Designing a minibinder against an archaeal N-alpha-acetyltransferase

This site on an archaeal N-alpha-acetyltransferase poses a problem of mixed chemistry. Its loops display aromatic rings, while its strands set acidic and basic side chains among leucines. A binder has to cover the oily patches without stripping water from charged groups and leaving them unpaired. The candidate here is a helical minibinder of 79 residues.

Target sequence: MVESIEEKREFIIRNVRSDDIDAIIKVNRFTLPENYPYYFFVEHVRDWGEAFFVAVVDGEVVGYIMPRIETGFSNLRNFIPLVRKGHVVSIAVLEQYRRRGIGRQLLTSSMQKMREAYGAEEVYLEVRVSNVPAISLYEKLGYKKVRLLKHYYADGEDAYLMAAPLQ

Starting binder: VTFEEAEKKLKKKLKNGEITPEELQEKFLEQYEKFQHKWFLKTGSDNFEKLLEKFKEKYPELFYMYAAQLIYVEEQENQ

This is the structural model for those sequences.
């Protein structure tokens, strides 16, 4: 007989609000070595909030995706000097809430709004080459490895730049 | 380094097979994205025009070779 019941695995994906920022910072510090100051989160909420989402379980923020919209070189099309791109600047889910579809929902929600609200034609992110679970998730969502960025992270680890078209 | 010097070097390297257009693009984009990341961490900004100007200051040969390549490719596609 199962001792514990996981009947409440419901999570809510919603746009960020300014009063989420402290909780987002806690999630960031618990999950990622790449930490940002408070004003950085404020700017991303202010400027790209329509594509900025949090995951909530039982009233608690347990994950987030922080986007940015950039104009720059295409990662997917050769010799195209200007496209509008979504950039997943930071994405995290608390460890105890992983592998429940939260990361996927954060990504798909943000990617849809990057296209709808901001007109982004493609999306990209950087990921540690050792982060096999994240890479697998991104590949399932249509991202491909387009570049190796040597010594990208502060500890010297390489990154893959991964990118996907936005339809 | 001037645009004309870099353009001449590009044409020689392409002719000699030392690099393909795709290889130059990859070199440029790898360096540019690492530079953009460091710039973003320092300044919190990724204004494309300013970033590109600062990139040119630090890597002028790579910048001008890639700029020359983009002009060449565009001219070929417009024929």
């Amino acid at each position: 007989m199962v001792e514990s019941i996981e009947e409440k695995r419901e999570f809510i994906i919603r746009n960020v609000r300014s009063d989420d920022i402290d909780a987002i910072i806690k999630v960031n510090r618990f999950t990622l070595p790449e930490n940002y100051p408070y004003y950085f989160f404020v700017e991303h909420v202010r400027d790209w909030g329509e594509a900025f989402f949090v995951a909530v379980v039982d009233g608690e923020v347990v994950g987030y995706i922080m986007p940015r919209i950039e104009t720059g070189f295409s990662n997917l099309r050769n010799f195209i000097p200007l496209v509008r791109k979504g950039h997943v600047v930071s994405i995290a889910v608390l460890e105890q809430y992983r592998r429940r579809g939260i990361g996927r929902q954060l990504l798909t929600s943000s990617m849809q709004k990057m296209r709808e609200a901001y007109g982004a034609e493609e999306v990209y992110l950087e990921v540690r080459v050792s982060n096999v679970p994240a890479i697998s998730l991104y590949e399932k969502l249509g991202y491909k490895k387009v570049r190796l960025l040597k010594h990208y992270y502060a500890d010297g680890e390489d990154a893959y730049l991964m990118a996907a078209p936005l339809q | 380094v001037t645009f004309e010097e870099a353009e001449k070097k590009l044409k020689k390297k392409l002719k000699n097979g030392e690099i393909t257009p795709e290889e130059l693009q990859e070199k440029f984009l790898e360096q540019y994205e690492k530079f953009q990341h460091k710039w973003f961490l320092k300044t919190g900004s990724d204004n494309f025009e300013k970033l590109l100007e600062k990139f040119k200051e630090k890597y002028p040969e790579l910048f001008y070779m890639y700029a020359a390549q983009l002009i060449y490719v565009e001219e070929q596609e417009n024929q």

Every structure and outcome below is computed, and none comes from an experiment. Substitutions are always in the binder, and each mutant is compared with its parent, the best design up to that point.

1. If E to Q at position 33 goes into the binder, is the complex more or less stable? Prediction: More stable. In the binder's second helix, E33 forms a salt bridge with target R147 and lies against R147 and L161. Q33 gives up R147, keeps L161, reaches target L149 and hydrogen bonds to target E126. An amide can donate a hydrogen bond to a carboxylate that would repel glutamate, which may explain the gain. Binder K34 also picks up target L149 and K150, and binder Y66 picks up target F79. This mutant becomes the parent.

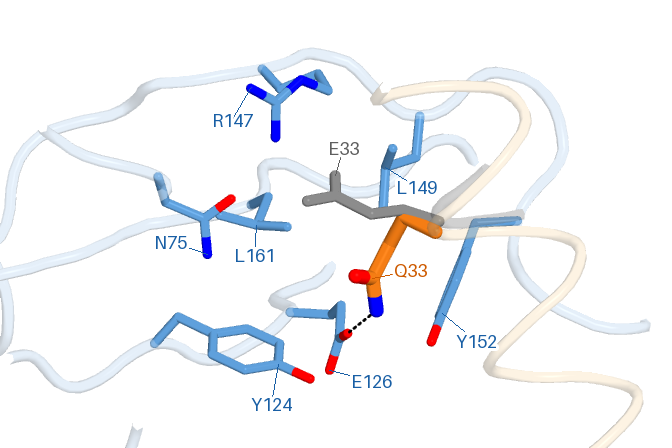
E to Q at position 33, with the old side chain gray, the new one orange and target residues, including E126, R147, L149 and L161, blue. Dashes in these pictures mark polar contacts in a single prediction; the text follows the consensus of the predictions, so the two can differ.

2. Does F to N at position 48 hurt or help binding? Prediction: It hurts badly. From the third helix, binder F48 nestles against target T71, G72, F73 and L82. With asparagine there, the binder cannot be placed reliably on the target. A small polar amide is probably a poor replacement for a ring in this largely nonpolar niche.

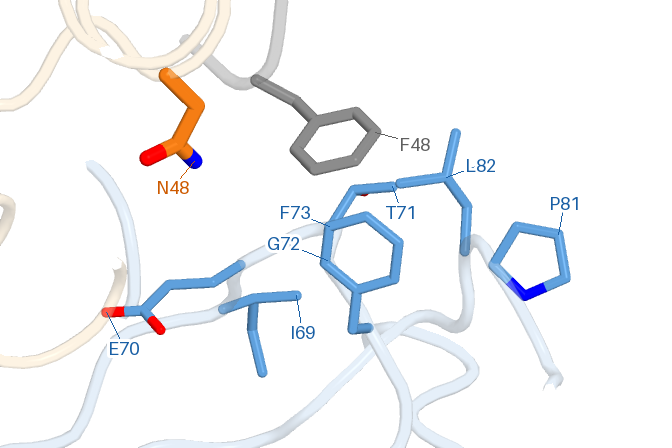
F to N at position 48, beside target T71, G72, F73 and L82.

3. After Q to I at position 36, how well does this binder bind? Prediction: Probably far less well than before. Binder Q36, in the second helix, hydrogen bonds to target E70, and the mutant yields no trustworthy model of the complex. Isoleucine's side chain cannot make that bond, so it may leave the target's carboxylate facing hydrocarbon.

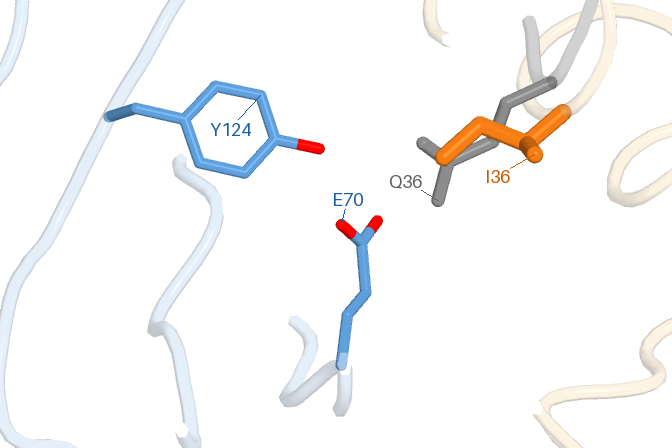
Q to I at position 36, near target E70 and Y124.

4. A design must be at least as good as the parent. Does the mutant with F to I at position 28 and K to E at position 34 clear that bar? Prediction: No, it falls far short. In the parent's second helix, F28 rests on target F73, while K34 lies along target L149 and K150 and hydrogen bonds to the K150 backbone. How the mutant would sit is unclear. Losing the ring or reversing the charge could each be costly, and their effects cannot be separated.

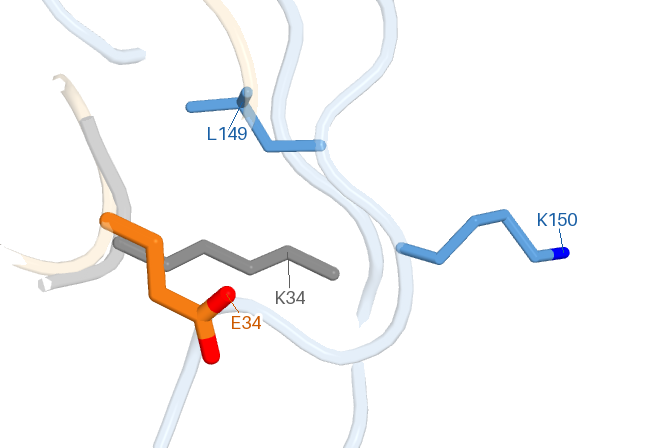
K to E at position 34, beside target L149 and K150.

5. Suppose K to T at position 34 is present. Does this become a poorer binder? Prediction: Yes, a poorer one. Binder T34 only grazes target L149 and lacks lysine's hydrogen bond to the target K150 backbone. Binder E30 loses its own bond to that backbone, and binder Q69 leaves target F79. Threonine seems too short to tie the helix to the target's K150 loop.

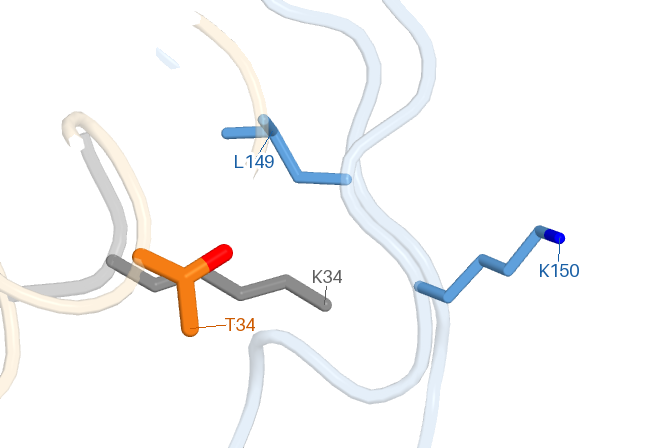
K to T at position 34, with target L149 and K150.

6. With Q to D at position 33 and H to R at position 37, is the complex more or less stable? Prediction: Much less stable. The parent's Q33 bonds to target E126, and its H37, a helical turn along, both touches and hydrogen bonds to target Y152. No convincing bound arrangement emerges for the mutant. Aspartate may be repelled by E126, and arginine may fit poorly where a compact ring sits, but neither is tested alone.

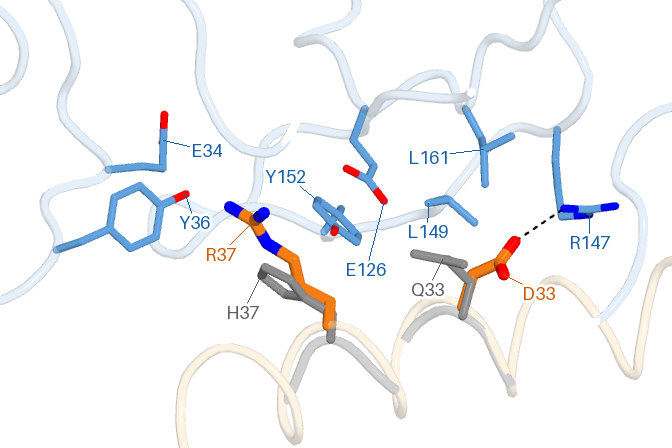
Q to D at position 33 and H to R at position 37, among target E126, L149, Y152 and L161.

7. Does L to V at position 70 help or hurt binding to the target? Prediction: It hurts greatly. Binder L70, in the fourth helix, leans on target F79, and with valine the binder's placement becomes uncertain. Valine is also nonpolar, but it is shorter and less favorable in helices, so lost reach or a weaker helix could be responsible.

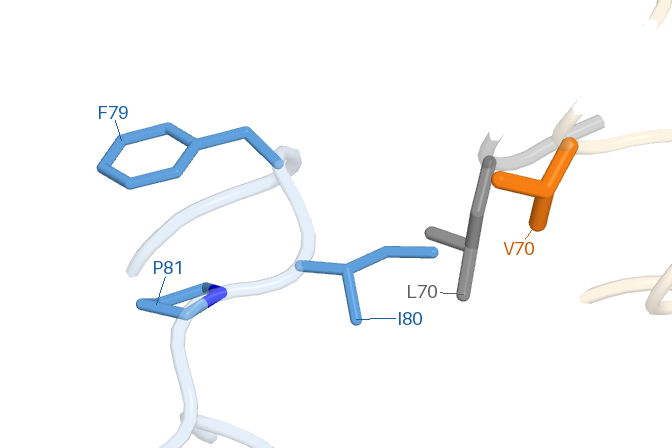
L to V at position 70, near target F79, I80 and P81.

8. How well does the binder bind after P to Y at position 21 and L to M at position 41? Prediction: Probably much less well. These positions lie toward opposite ends of the second helix, where binder P21 meets target F79 and binder L41 meets target Y36. The modelled mutant settles into no dependable position. Tyrosine may crowd one end, or flexible methionine may loosen the other, and the blame cannot be assigned.

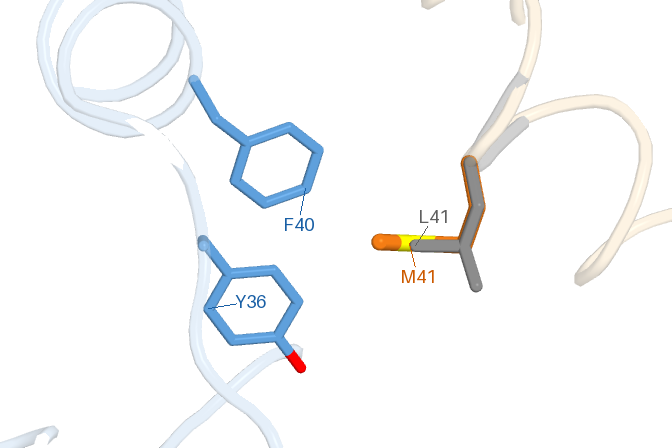
L to M at position 41, beside target Y36 and F40.

9. Is the mutant with L to Q at position 29 and L to I at position 52 at least as good as the parent? Prediction: No, it misses by a wide margin. Binder L29, in the second helix, and L52, in the third, both press on target F73, and L29 also touches target R147. The mutant's contacts are too uncertain to read. Added polarity, altered branching or both may spoil the nonpolar enclosure around F73.

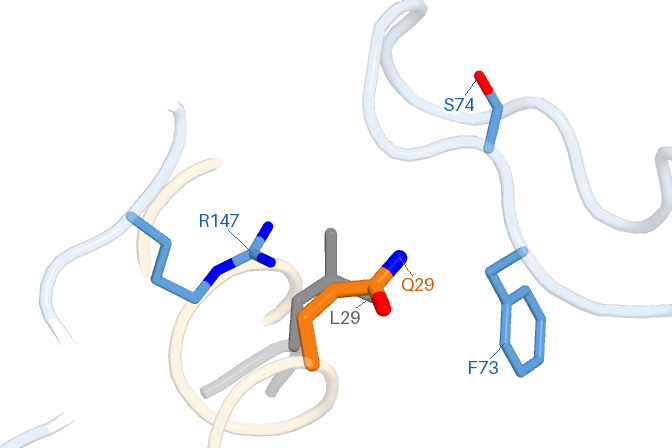
L to Q at position 29, with target F73, S74 and R147.

10. Suppose the binder carries Q to K at position 36. Is it a poorer binder? Prediction: No, a better one. Where binder Q36 offers target E70 a neutral hydrogen bond, K36 forms a salt bridge and also hydrogen bonds to target Y124. A long, positively charged donor appears to suit this acidic spot, consistent with isoleucine's poor showing. The gain comes even though binder K34 stops lying against target L149 and K150. This mutant, carrying Q33 and K36, becomes the parent.

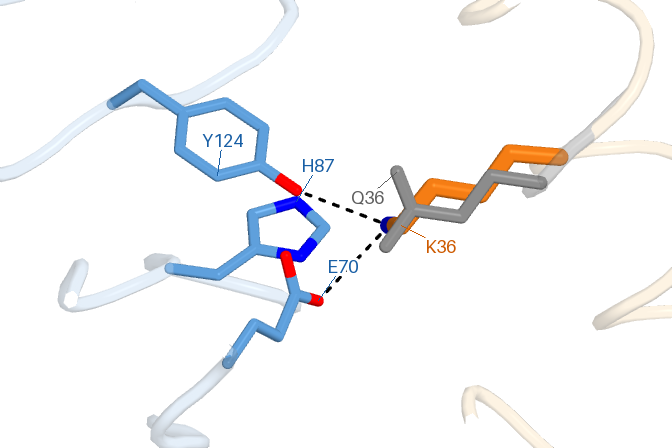
Q to K at position 36, among target E70, H87 and Y124.

11. If D to Y at position 46 goes in, does the complex become more or less stable? Prediction: Far less stable. Binder D46, in the loop after the second helix, forms a salt bridge with target R68 but sits near the like-charged target E70. Y46 lies across R68 and E70 and hydrogen bonds to the target T71 backbone. Meanwhile, binder F40 loses target R68, binder Y66 loses target F79, and binder K36 comes near the positive target K85. In this parent, the lost salt bridge and these disturbances may outweigh the new contacts.

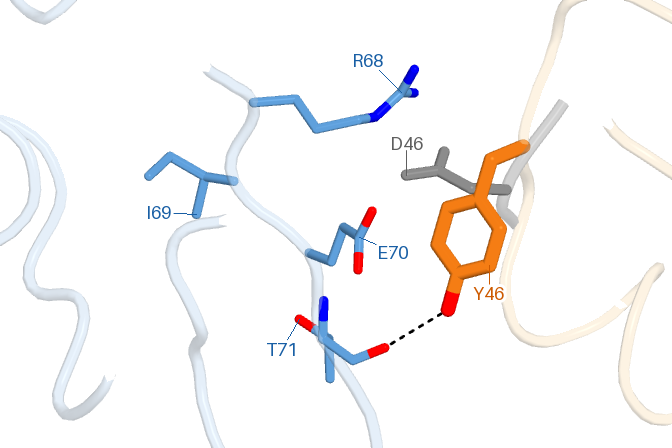
D to Y at position 46, beside target R68, E70 and T71.

12. Does Q to S at position 25 hurt or help binding? Prediction: It hurts severely. Binder Q25, in the second helix, fits against target N78 and F79, hydrogen bonding to N78 and to the F79 backbone. The serine mutant has no well-defined docking position. Serine is polar too, but probably too short to make the same links.

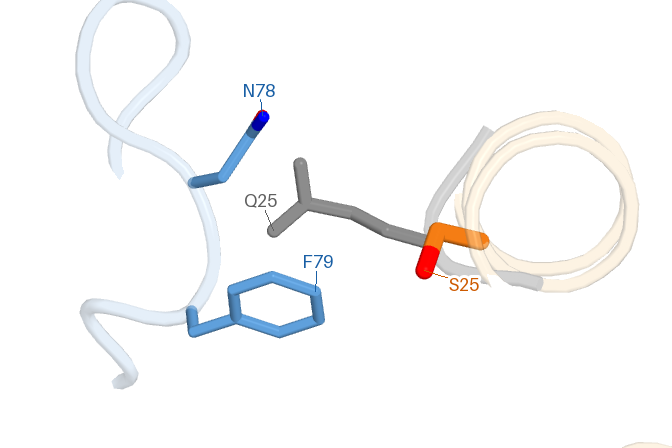
Q to S at position 25, with target N78 and F79.

13. After K to E at position 34 and Y to G at position 66, how well does the design bind? Prediction: Probably far worse than before. The parent's K34 bonds to the target K150 backbone, and its Y66, in the fourth helix, spans target F73 and F79. The mutant complex cannot be modelled with confidence. Glutamate lacks lysine's donor group, while glycine removes a ring and tends to weaken helices, so either or both may matter.

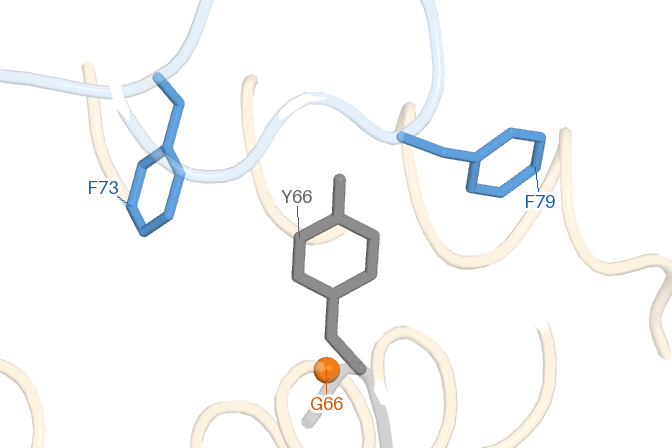
Y to G at position 66, near target F73 and F79.

14. With the parent as the bar, does R in place of Q at position 25 clear it? Prediction: No, it falls far below. Binder Q25's hydrogen bonds to target N78 and F79 give way to a complex with no reliable geometry. Arginine has ample reach, but its bulk and charge may be unwelcome near target R77 and R147. Together with serine, it suggests that this position calls for glutamine's particular length and neutral amide.

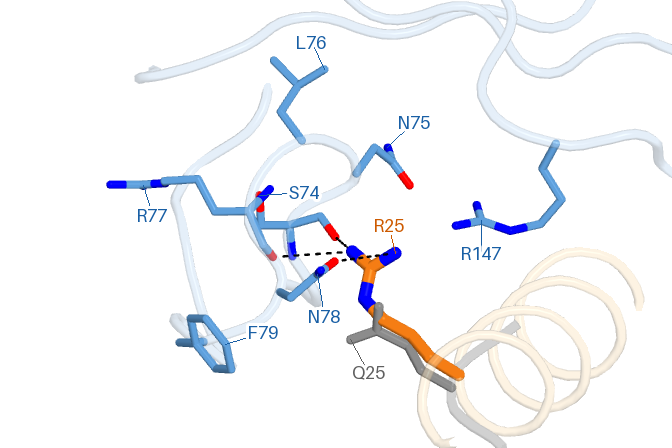
Q to R at position 25, among target R77, N78, F79 and R147.

15. Suppose F to M at position 40 and D to Y at position 46 are both present. Does the binder become poorer? Prediction: No, it becomes far better. Binder F40, late in the second helix, touches the target's own F40 and R68, whereas M40 keeps only R68. Binder Y46 again trades a salt bridge for contact with target R68, E70 and the T71 backbone, now without the disturbances seen in mutant 11. Only position 40 distinguishes those two mutants, so flexible methionine plausibly lets tyrosine settle around R68. Methionine alone is untested. Both substitutions pass into the new parent.

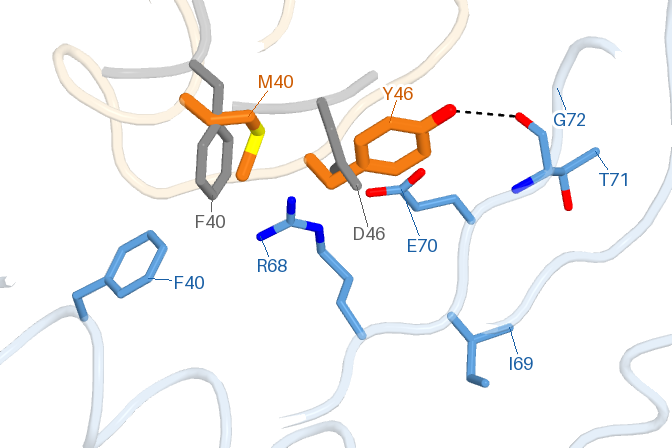
F to M at position 40 and D to Y at position 46, with target F40, R68, E70 and T71.

16. If L to V at position 41 and T to W at position 43 go in, is the complex more or less stable? Prediction: Much less stable. Binder L41 sits against target Y36, but V41 merely brushes target Y36 and Y39. Neither residue at binder position 43 holds a lasting target contact. Binder M40 gains target F40 and H87, and the binder G44 backbone bonds to target R68, yet binder Y46 loses its bond to target T71. The helix end may shift unfavorably, through either substitution or both.

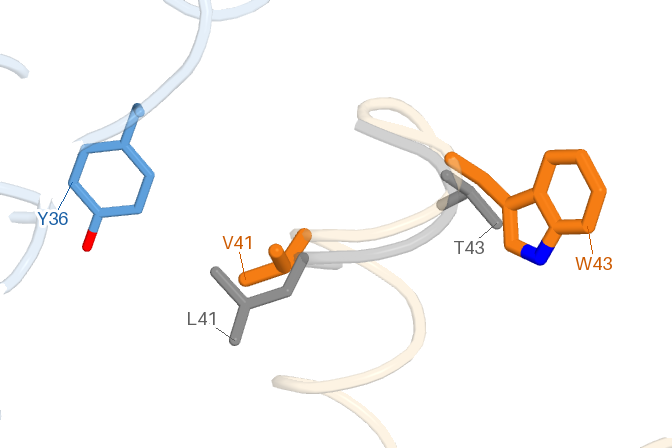
L to V at position 41 and T to W at position 43, with target Y36.

17. Does S to G at position 45 hurt or help binding? Prediction: Neither. Binder S45, in the loop, scarcely reaches target E43, while G45 hydrogen bonds to it through the backbone. The serine side chain seems dispensable, and the new bond brings no clear predicted benefit. The parent keeps S45.

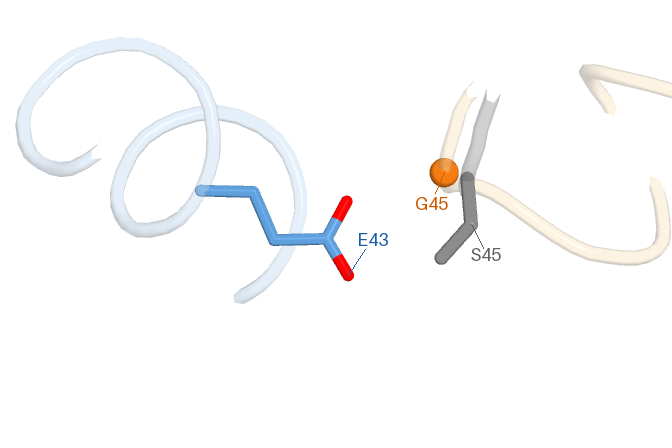
S to G at position 45, beside target E43.

18. After Y to G at position 46, how well does this binder bind? Prediction: Probably much less well than before. Binder Y46 covers target R68 and E70 and bonds to the target T71 backbone, whereas G46 makes only glancing contact with R68. This suggests that, alongside binder M40, the tyrosine contributes substantially, although glycine may also loosen the loop.

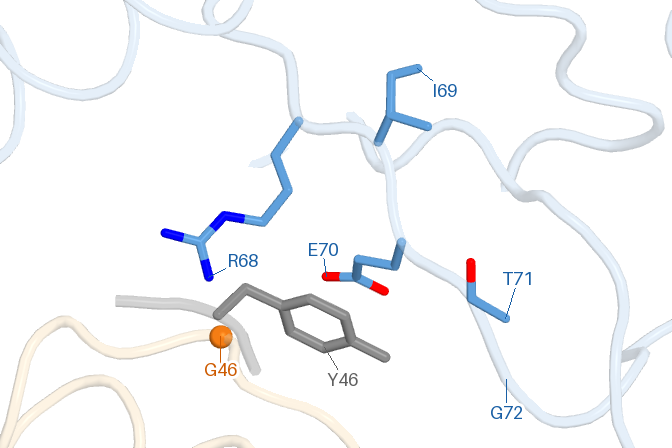
Y to G at position 46, near target R68, E70 and T71.

The best design overall is mutant 15, predicted to bind far better than the starting binder. It carries E to Q at position 33, Q to K at position 36, F to M at position 40 and D to Y at position 46.

Final binder: VTFEEAEKKLKKKLKNGEITPEELQEKFLEQYQKFKHKWMLKTGSYNFEKLLEKFKEKYPELFYMYAAQLIYVEEQENQ

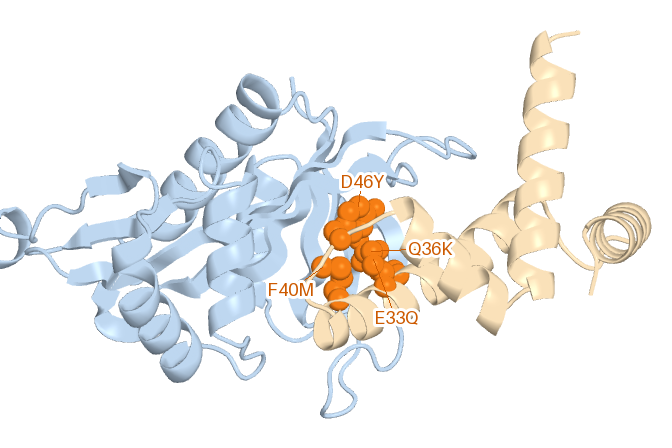
The whole final complex, with the target pale blue, the binder pale orange and the side chains that differ from the start as orange spheres.

The predictions favor a close nonpolar fit around the target's loop aromatics. Binder F28, L29, Y32, F48, L52 and Y66 surround target F73; binder P21, Y66, L70 and V73 help cover target F79; and binder L41 meets target Y36. Single substitutions support the ring at position 48 and leucine at 70, while the case for the others rests on paired substitutions or modelled contacts alone.

At the polar spots, the predictions favor hydrogen bond donors of the right length and charge: binder Q25 for target N78 and F79, neutral Q33 for target E126, K34 for the target K150 backbone, and positive K36 for target E70 and Y124. Binder H37 pairs with target Y152, though its role is not isolated. Around target R68, they favor binder M40 and Y46 together.

The changes predicted to be worth avoiding are shortening the side chains at binder positions 25, 34, 48 and 70, putting arginine at 25 or isoleucine at 36, stripping position 46 to glycine, and introducing Y46 while the binder still has F40.